User: Which surface of the target, a DUF5062 domain-containing protein from Pseudomonadota, does this 91-residue minibinder cover?

Target: MSKLPNEAELFKKALQVGAVYAKKRAYGEIEETDSVKLKVEFIYKVLVEDKLIQPLAKENISDPNMRHKLALWLSRQLPEGHALLKE

Starting binder: GARELARAVLAKIREGEAVLAATEAISNSPWVWELRDQFRRTAAEARSLLKNGAPMRLIRRVLVFLRSDVKDLQNLLVELRYMVAAGGDPY

Predicted complex (target, then binder):
């Protein structure tokens, strides 16, 4: 997968925004003690369930690929010219 | 409420058990074993959360994982039926 500018920051923001979304939609909540892997899986599955992202093909499902999908999802919500969309 | 959520969890587990039985009737393969074991672990966790009176936020979350596991089993079942209909070996 192609790497985004500021992908790590986009990913971290995606978890924050995704957690708020999941809570608002009554899918449940992330706990502070949850592993990052669990947080990624939960948010990824919530976004797939609500059809906000297209699921990865079975052979491409992995923690790095799920993180990339979350970063992409967040990047698409940002206004044109946002600092996180720039090198 | 809590009673409706518990019912939804238990209903999803029953749905998964039915789909799993259908897949096992067609194929006894590592693909089936992997998804079966995943579903069973999630279902066991879900039952434990209900038994222990876990907060609704955790029960709602495990339901997301249950729905995902059941969908994986449903997709496997569709694939297995397609393979058999085409004269393939579902393994």
């Amino acid at each position: 997968m192609s790497k985004l500018p500021n992908e790590a920051e986009l990913f971290k923001k995606a978890l924050q925004v995704g957690a708020v979304y999941a809570k608002k939609r009554a899918y449940g909540e992330i706990e502070e003690t949850d592993s990052v892997k669990l947080k990624v899986e939960f948010i990824y599955k919530v976004l797939v369930e609500d059809k906000l992202i297209q699921p990865l093909a079975k052979e491409n499902i992995s923690d790095p690929n799920m993180r990339h999908k979350l970063a992409l999802w967040l990047s698409r919500q940002l206004p044109e010219g946002h600092a996180l969309l720039k090198e | 409420g809590a009673r409706e959520l518990a019912r939804a969890v238990l209903a999803k587990i029953r749905e998964g058990e039915a789909v799993l039985a259908a897949t096992e009737a067609i194929s006894n393969s590592p693909w089936v074993w992997e998804l079966r074991d995943q579903f069973r672990r999630t279902a066991a966790e879900a039952r434990s959360l209900l038994k222990n009176g876990a907060p609704m936020r955790l029960i709602r979350r495990v339901l997301v994982f249950l729905r995902s596991d059941v969908k994986d089993l449903q997709n496997l079942l569709v694939e297995l039926r397609y393979m058999v209909a085409a004269g393939g070996d579902p393994y």

Advisor: The binder's third helix covers a target loop bearing A26, Y27 and the acidic E29, E31 and D34, along with a helical face formed by L38, E41, F42, K45, V46 and E49. All structures and outcomes here come from computation, and none is an experimental measurement. Each design is compared with the parent, meaning the best sequence so far.

User: What does the replacement R60I do to the binder?

Advisor: It is predicted to be very damaging. In the parent, R60 rests against target A26, whereas the isoleucine design has no reliable placement on the target. A shorter, branched side chain may be unable to reach the loop in the same way.

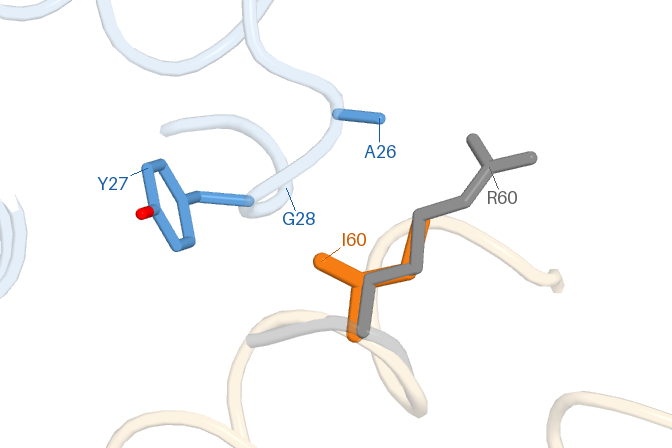
R60I is overlaid on the parent's pose near target A26, Y27 and G28, with the old side chain gray, the new one orange and target residues blue. Dashes in these pictures mark polar contacts in a single prediction; some don't hold up in repeat predictions, and the text doesn't count them.

User: And R61Q, next door?

Advisor: This is a large predicted loss. Binder R61 forms a salt bridge with target D34, hydrogen bonds to the E29 backbone and lies against F42, while its own backbone bonds to that of Y27. With glutamine, the binding arrangement is uncertain. It can still donate hydrogen bonds, so the missing charge and reach are likely causes.

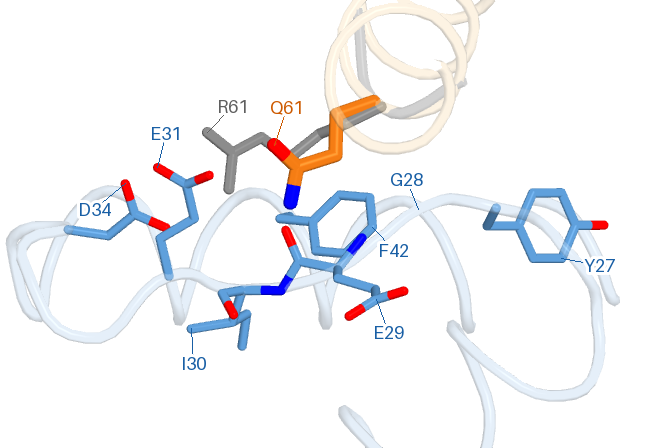
R61Q is superimposed on the parent's pose beside target Y27, E29, D34 and F42.

User: How does R61H fare?

Advisor: It underperforms badly in silico, and no dependable complex emerges. Histidine is short and mostly neutral, so it probably cannot span the target's E29 backbone and D34 as arginine does.

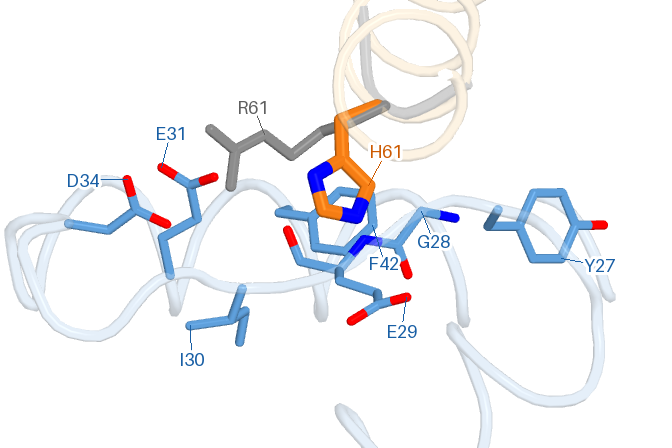
R61H is placed in the parent's pose among target Y27, E29, D34 and F42.

User: What about R60F?

Advisor: It is computed to be strongly unfavorable. The parent's contact with target A26 gives way to an uncertain pose. Since isoleucine and phenylalanine both fare poorly, arginine's flexibility or its charge near an acidic loop may matter, though that modest contact hardly explains so large an effect.

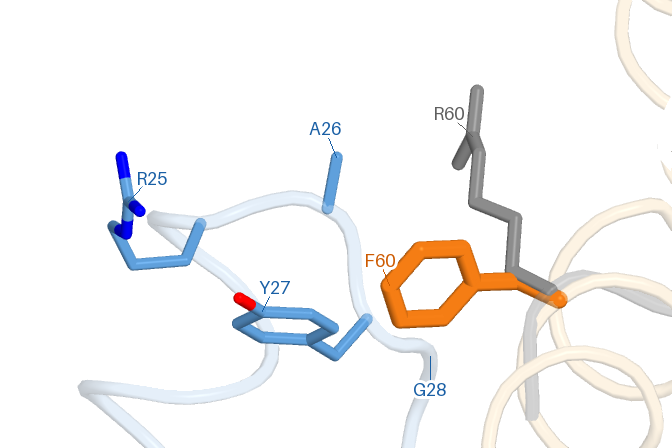
R60F is overlaid on the parent's pose near target R25, A26 and Y27.

User: What happens with V64Y+S68W?

Advisor: The pair is predicted to impair binding severely. Binder V64 nestles among target Y27, F42, K45 and V46, and binder S68 hydrogen bonds to K45. With both aromatics present, the binder finds no convincing position. Crowding is plausible, but neither replacement can be blamed individually.

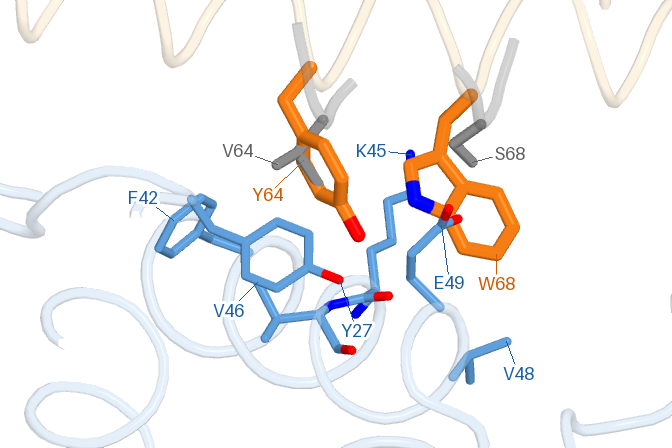
V64Y+S68W is shown with target Y27, F42, K45, V46 and E49.

User: How does R61K compare with the parent?

Advisor: It underperforms by a wide margin in silico. Arginine's network with target E29, D34 and F42 is exchanged for a poorly defined complex. Lysine keeps the positive charge, which suggests that the site also favors arginine's flat tip, able to donate hydrogen bonds in several directions.

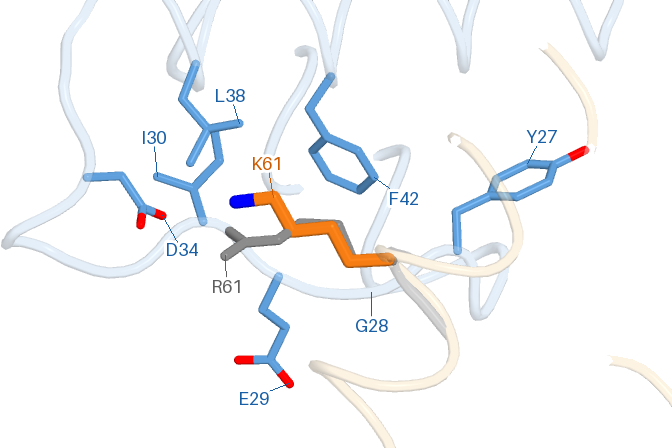
R61K is superimposed on the parent's pose beside target Y27, E29, D34 and F42.

User: What is the outcome for S68E?

Advisor: A large loss is predicted. Serine touches and hydrogen bonds to target K45, while glutamate leaves the pose unresolved. Although an acid could pair with that lysine, its greater length or repulsion from nearby target E49 may outweigh the attraction.

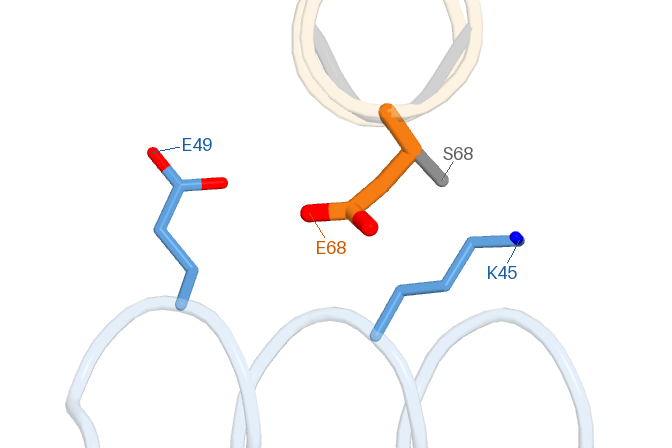
S68E is placed in the parent's pose near target K45 and E49.

User: And L58K+R67E?

Advisor: Together they are predicted to be highly damaging. In the parent, L58 touches target E31 and R67 forms a salt bridge with target E49. The new design has no trustworthy placement. Putting an acid opposite E49 is a likely cause, although this pair does not isolate it.

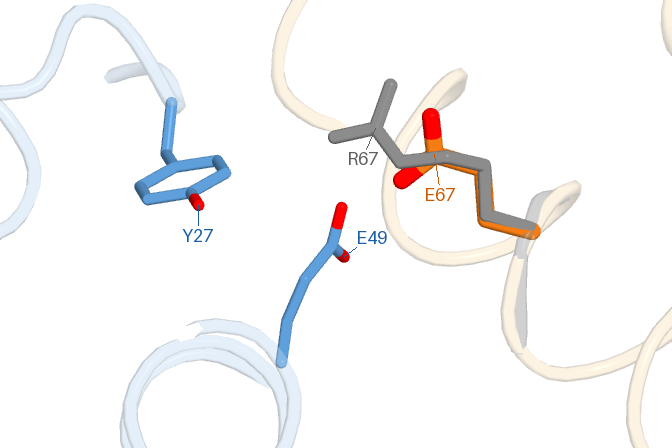
R67E is overlaid on the parent's pose beside target Y27 and E49.

User: What does R61A give?

Advisor: Alanine is computed to be very unfavorable, and the complex is again uncertain. Its backbone could in principle still bond to target Y27, so the result points to the lost side-chain contacts with E29, D34 and F42. The starting sequence remains the parent.

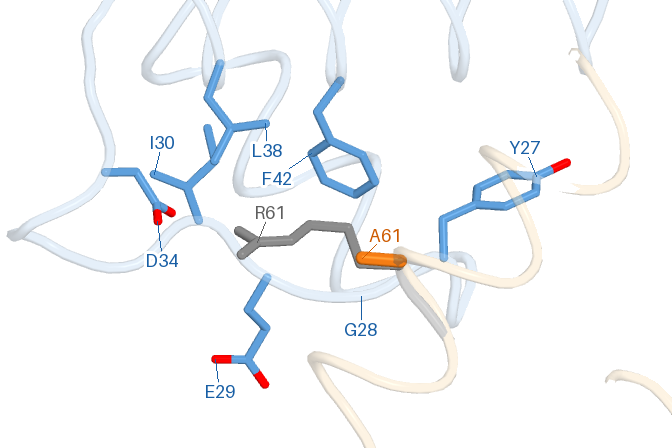
R61A is superimposed on the parent's pose among target Y27, E29, D34 and F42.

User: How about L58R+G88E?

Advisor: This design outperforms the parent in silico, and both replacements carry forward. Where L58 lies against target E31, R58 only grazes it. Binder position 88, in a loop, has no lasting target contact before or after. Extra positive charge near the acidic target loop might help, but the contacts do not explain the gain or show which replacement supplies it.

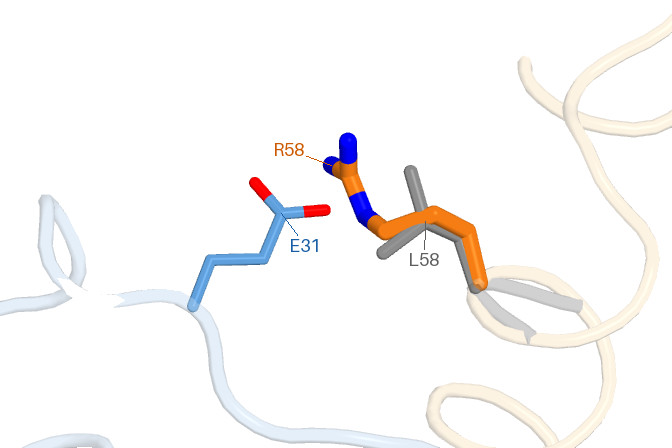
L58R is shown beside target E31.

User: What does F65M do?

Advisor: It is predicted to impair binding sharply, so F65 stays. The phenylalanine ring sits against target L38, E41, F42 and K45, whereas methionine yields no reliable arrangement. Being hydrophobic seems insufficient here, and the patch probably suits a broad, rigid ring.

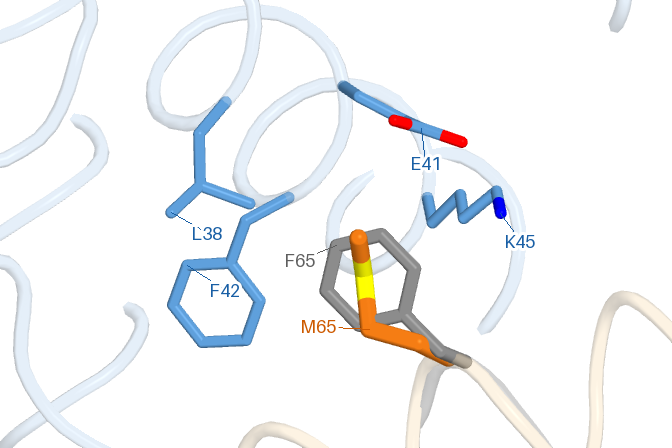
F65M is shown with target L38, E41, F42 and K45.

User: What about W31E, in the binder's second helix?

Advisor: That brings a large predicted gain and becomes the new parent. Binder W31 leans against target K58, and the glutamate replacing it forms a salt bridge with that lysine. Binder E79, on the third helix, gains a salt bridge to the same residue. Two acids around the lysine plausibly complement it better than tryptophan does.

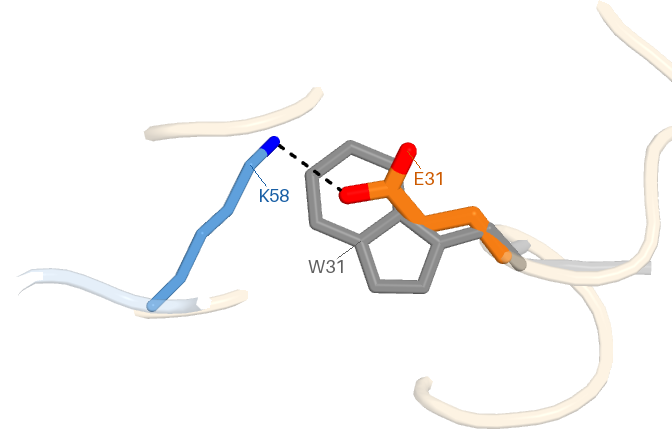
Binder replacement W31E is shown beside target K58.

User: And W33R, on the same helix?

Advisor: It is predicted to be tolerated, with essentially no change. Neither tryptophan nor arginine keeps up a contact with the target, which fits the neutral result. The parent retains W33.

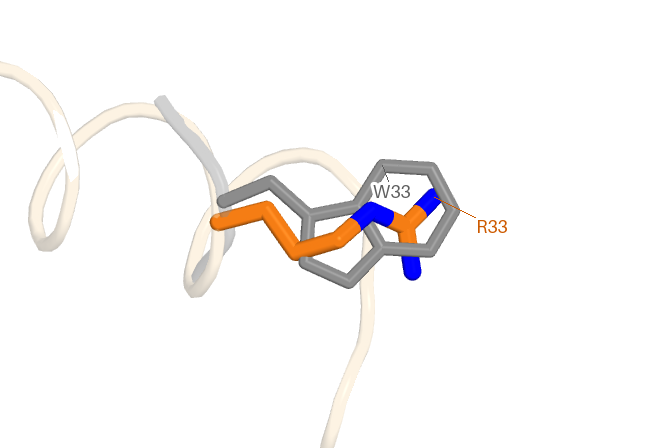
W33R is shown with no target residue close enough to draw.

User: How does R61F fare?

Advisor: It is computed to be unfavorable and is not kept. Phenylalanine settles against target I30, L38 and F42, giving up arginine's hydrogen bonds and its salt bridge to D34. Binder R58 now touches target E31, forms a salt bridge with it and bonds to the E29 backbone. Meanwhile, binder R60 loses its packing against target A26, and binder R67 its packing against E49.

The new contacts may partly compensate. This loss is milder than the others at position 61, but the parent also differs, so phenylalanine is not necessarily the better substitute.

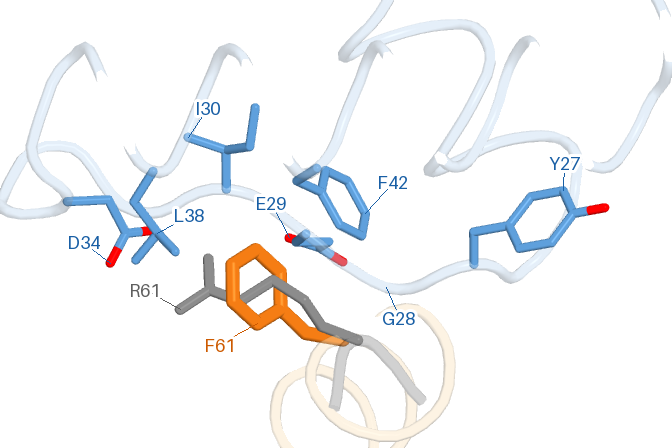
R61F is shown among target Y27, I30, D34, L38 and F42.

User: What is the effect of Y91N?

Advisor: It is predicted to be advantageous and joins the parent. This residue sits in a loop at the binder's C terminus, and neither tyrosine nor asparagine engages the target consistently. The contacts offer no explanation for the gain.

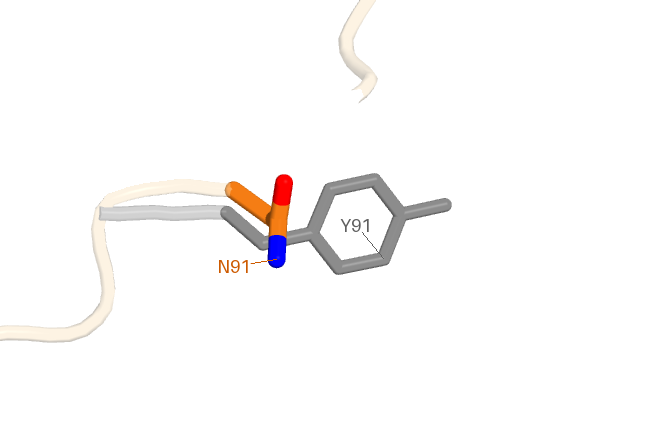
Y91N is shown with no target residue near enough to appear.

User: What happens with F65D+R67M?

Advisor: The combination underperforms heavily in silico and is set aside. The parent's ring against target L38 and F42 and its salt bridge to target E49 are both removed, and no credible pose remains. Aspartate would also bring negative charge to a largely nonpolar patch beside target E41. Either replacement, or both, could be responsible.

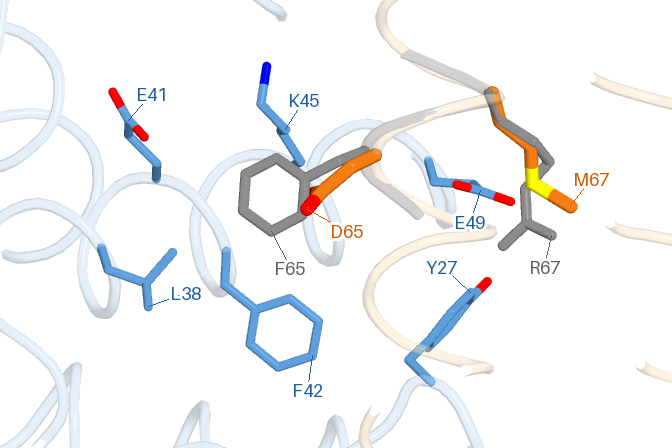
F65D+R67M is overlaid on the parent's pose near target L38, E41, F42, K45 and E49.

User: And R57E?

Advisor: The predicted loss is large, so R57 stays. That arginine lies along target E29 and forms a salt bridge with target E31. With glutamate, the binder adopts a different pose, where E57 touches target E87 and bonds to its backbone despite their like charges. Repulsion from the acidic loop probably disfavors the original placement.

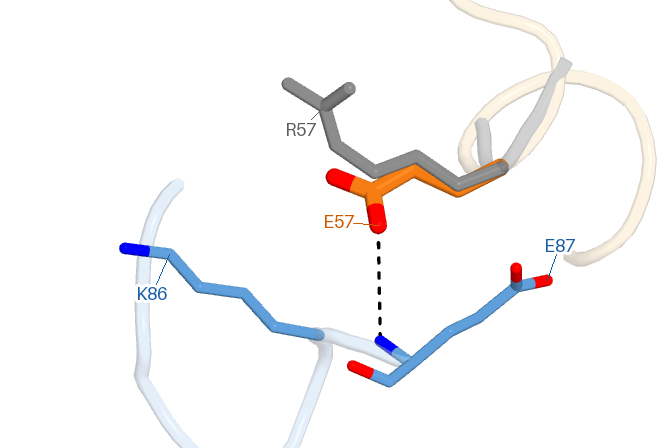
R57E is shown near target K86 and E87, with the parent binder laid onto the new pose.

User: Which design is best overall?

Advisor: The one carrying W31E+L58R+G88E+Y91N, which far outperforms the starting binder in silico and has a confidently predicted interface.

Its sequence is: GARELARAVLAKIREGEAVLAATEAISNSPEVWELRDQFRRTAAEARSLLKNGAPMRRIRRVLVFLRSDVKDLQNLLVELRYMVAAGEDPN

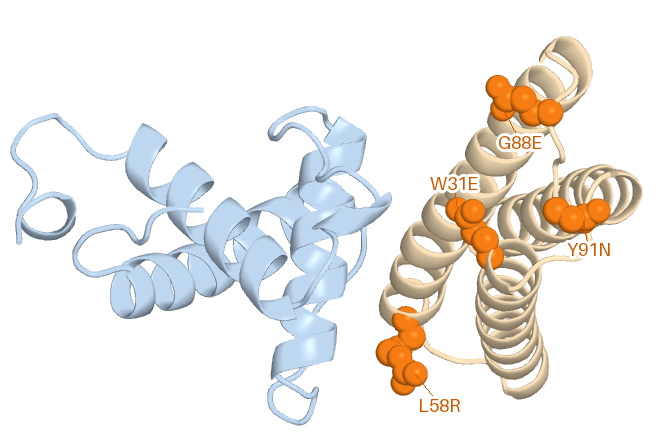
The whole final complex is shown with the target pale blue, the binder pale orange and side chains that differ from the start as orange spheres.

User: What does this target want from a binder?

Advisor: The predictions favor a helix with a nonpolar center flanked by arginines. Facing the target loop, binder R57 pairs with E31, R60 covers A26, and R61 links D34 with the loop backbone, a role in which no tested substitute matches it. In the center, they favor compact V64 and aromatic F65 over the patch around target F42. Further along, small, polar S68 meets target K45 and R67 pairs with target E49, although binder positions 64 and 67 are only tested alongside other replacements.

They also favor acids at binder positions 31 and 79, around target K58. L58R+G88E and Y91N add predicted gains without a clear basis in contacts.

The changes to avoid, on these predictions, are acids at binder positions 57 and 68, and probably at 65 and 67, hydrophobic substitutes for R60, loss of the R61 arginine or the F65 ring, and bulky aromatics at 64 and 68 together.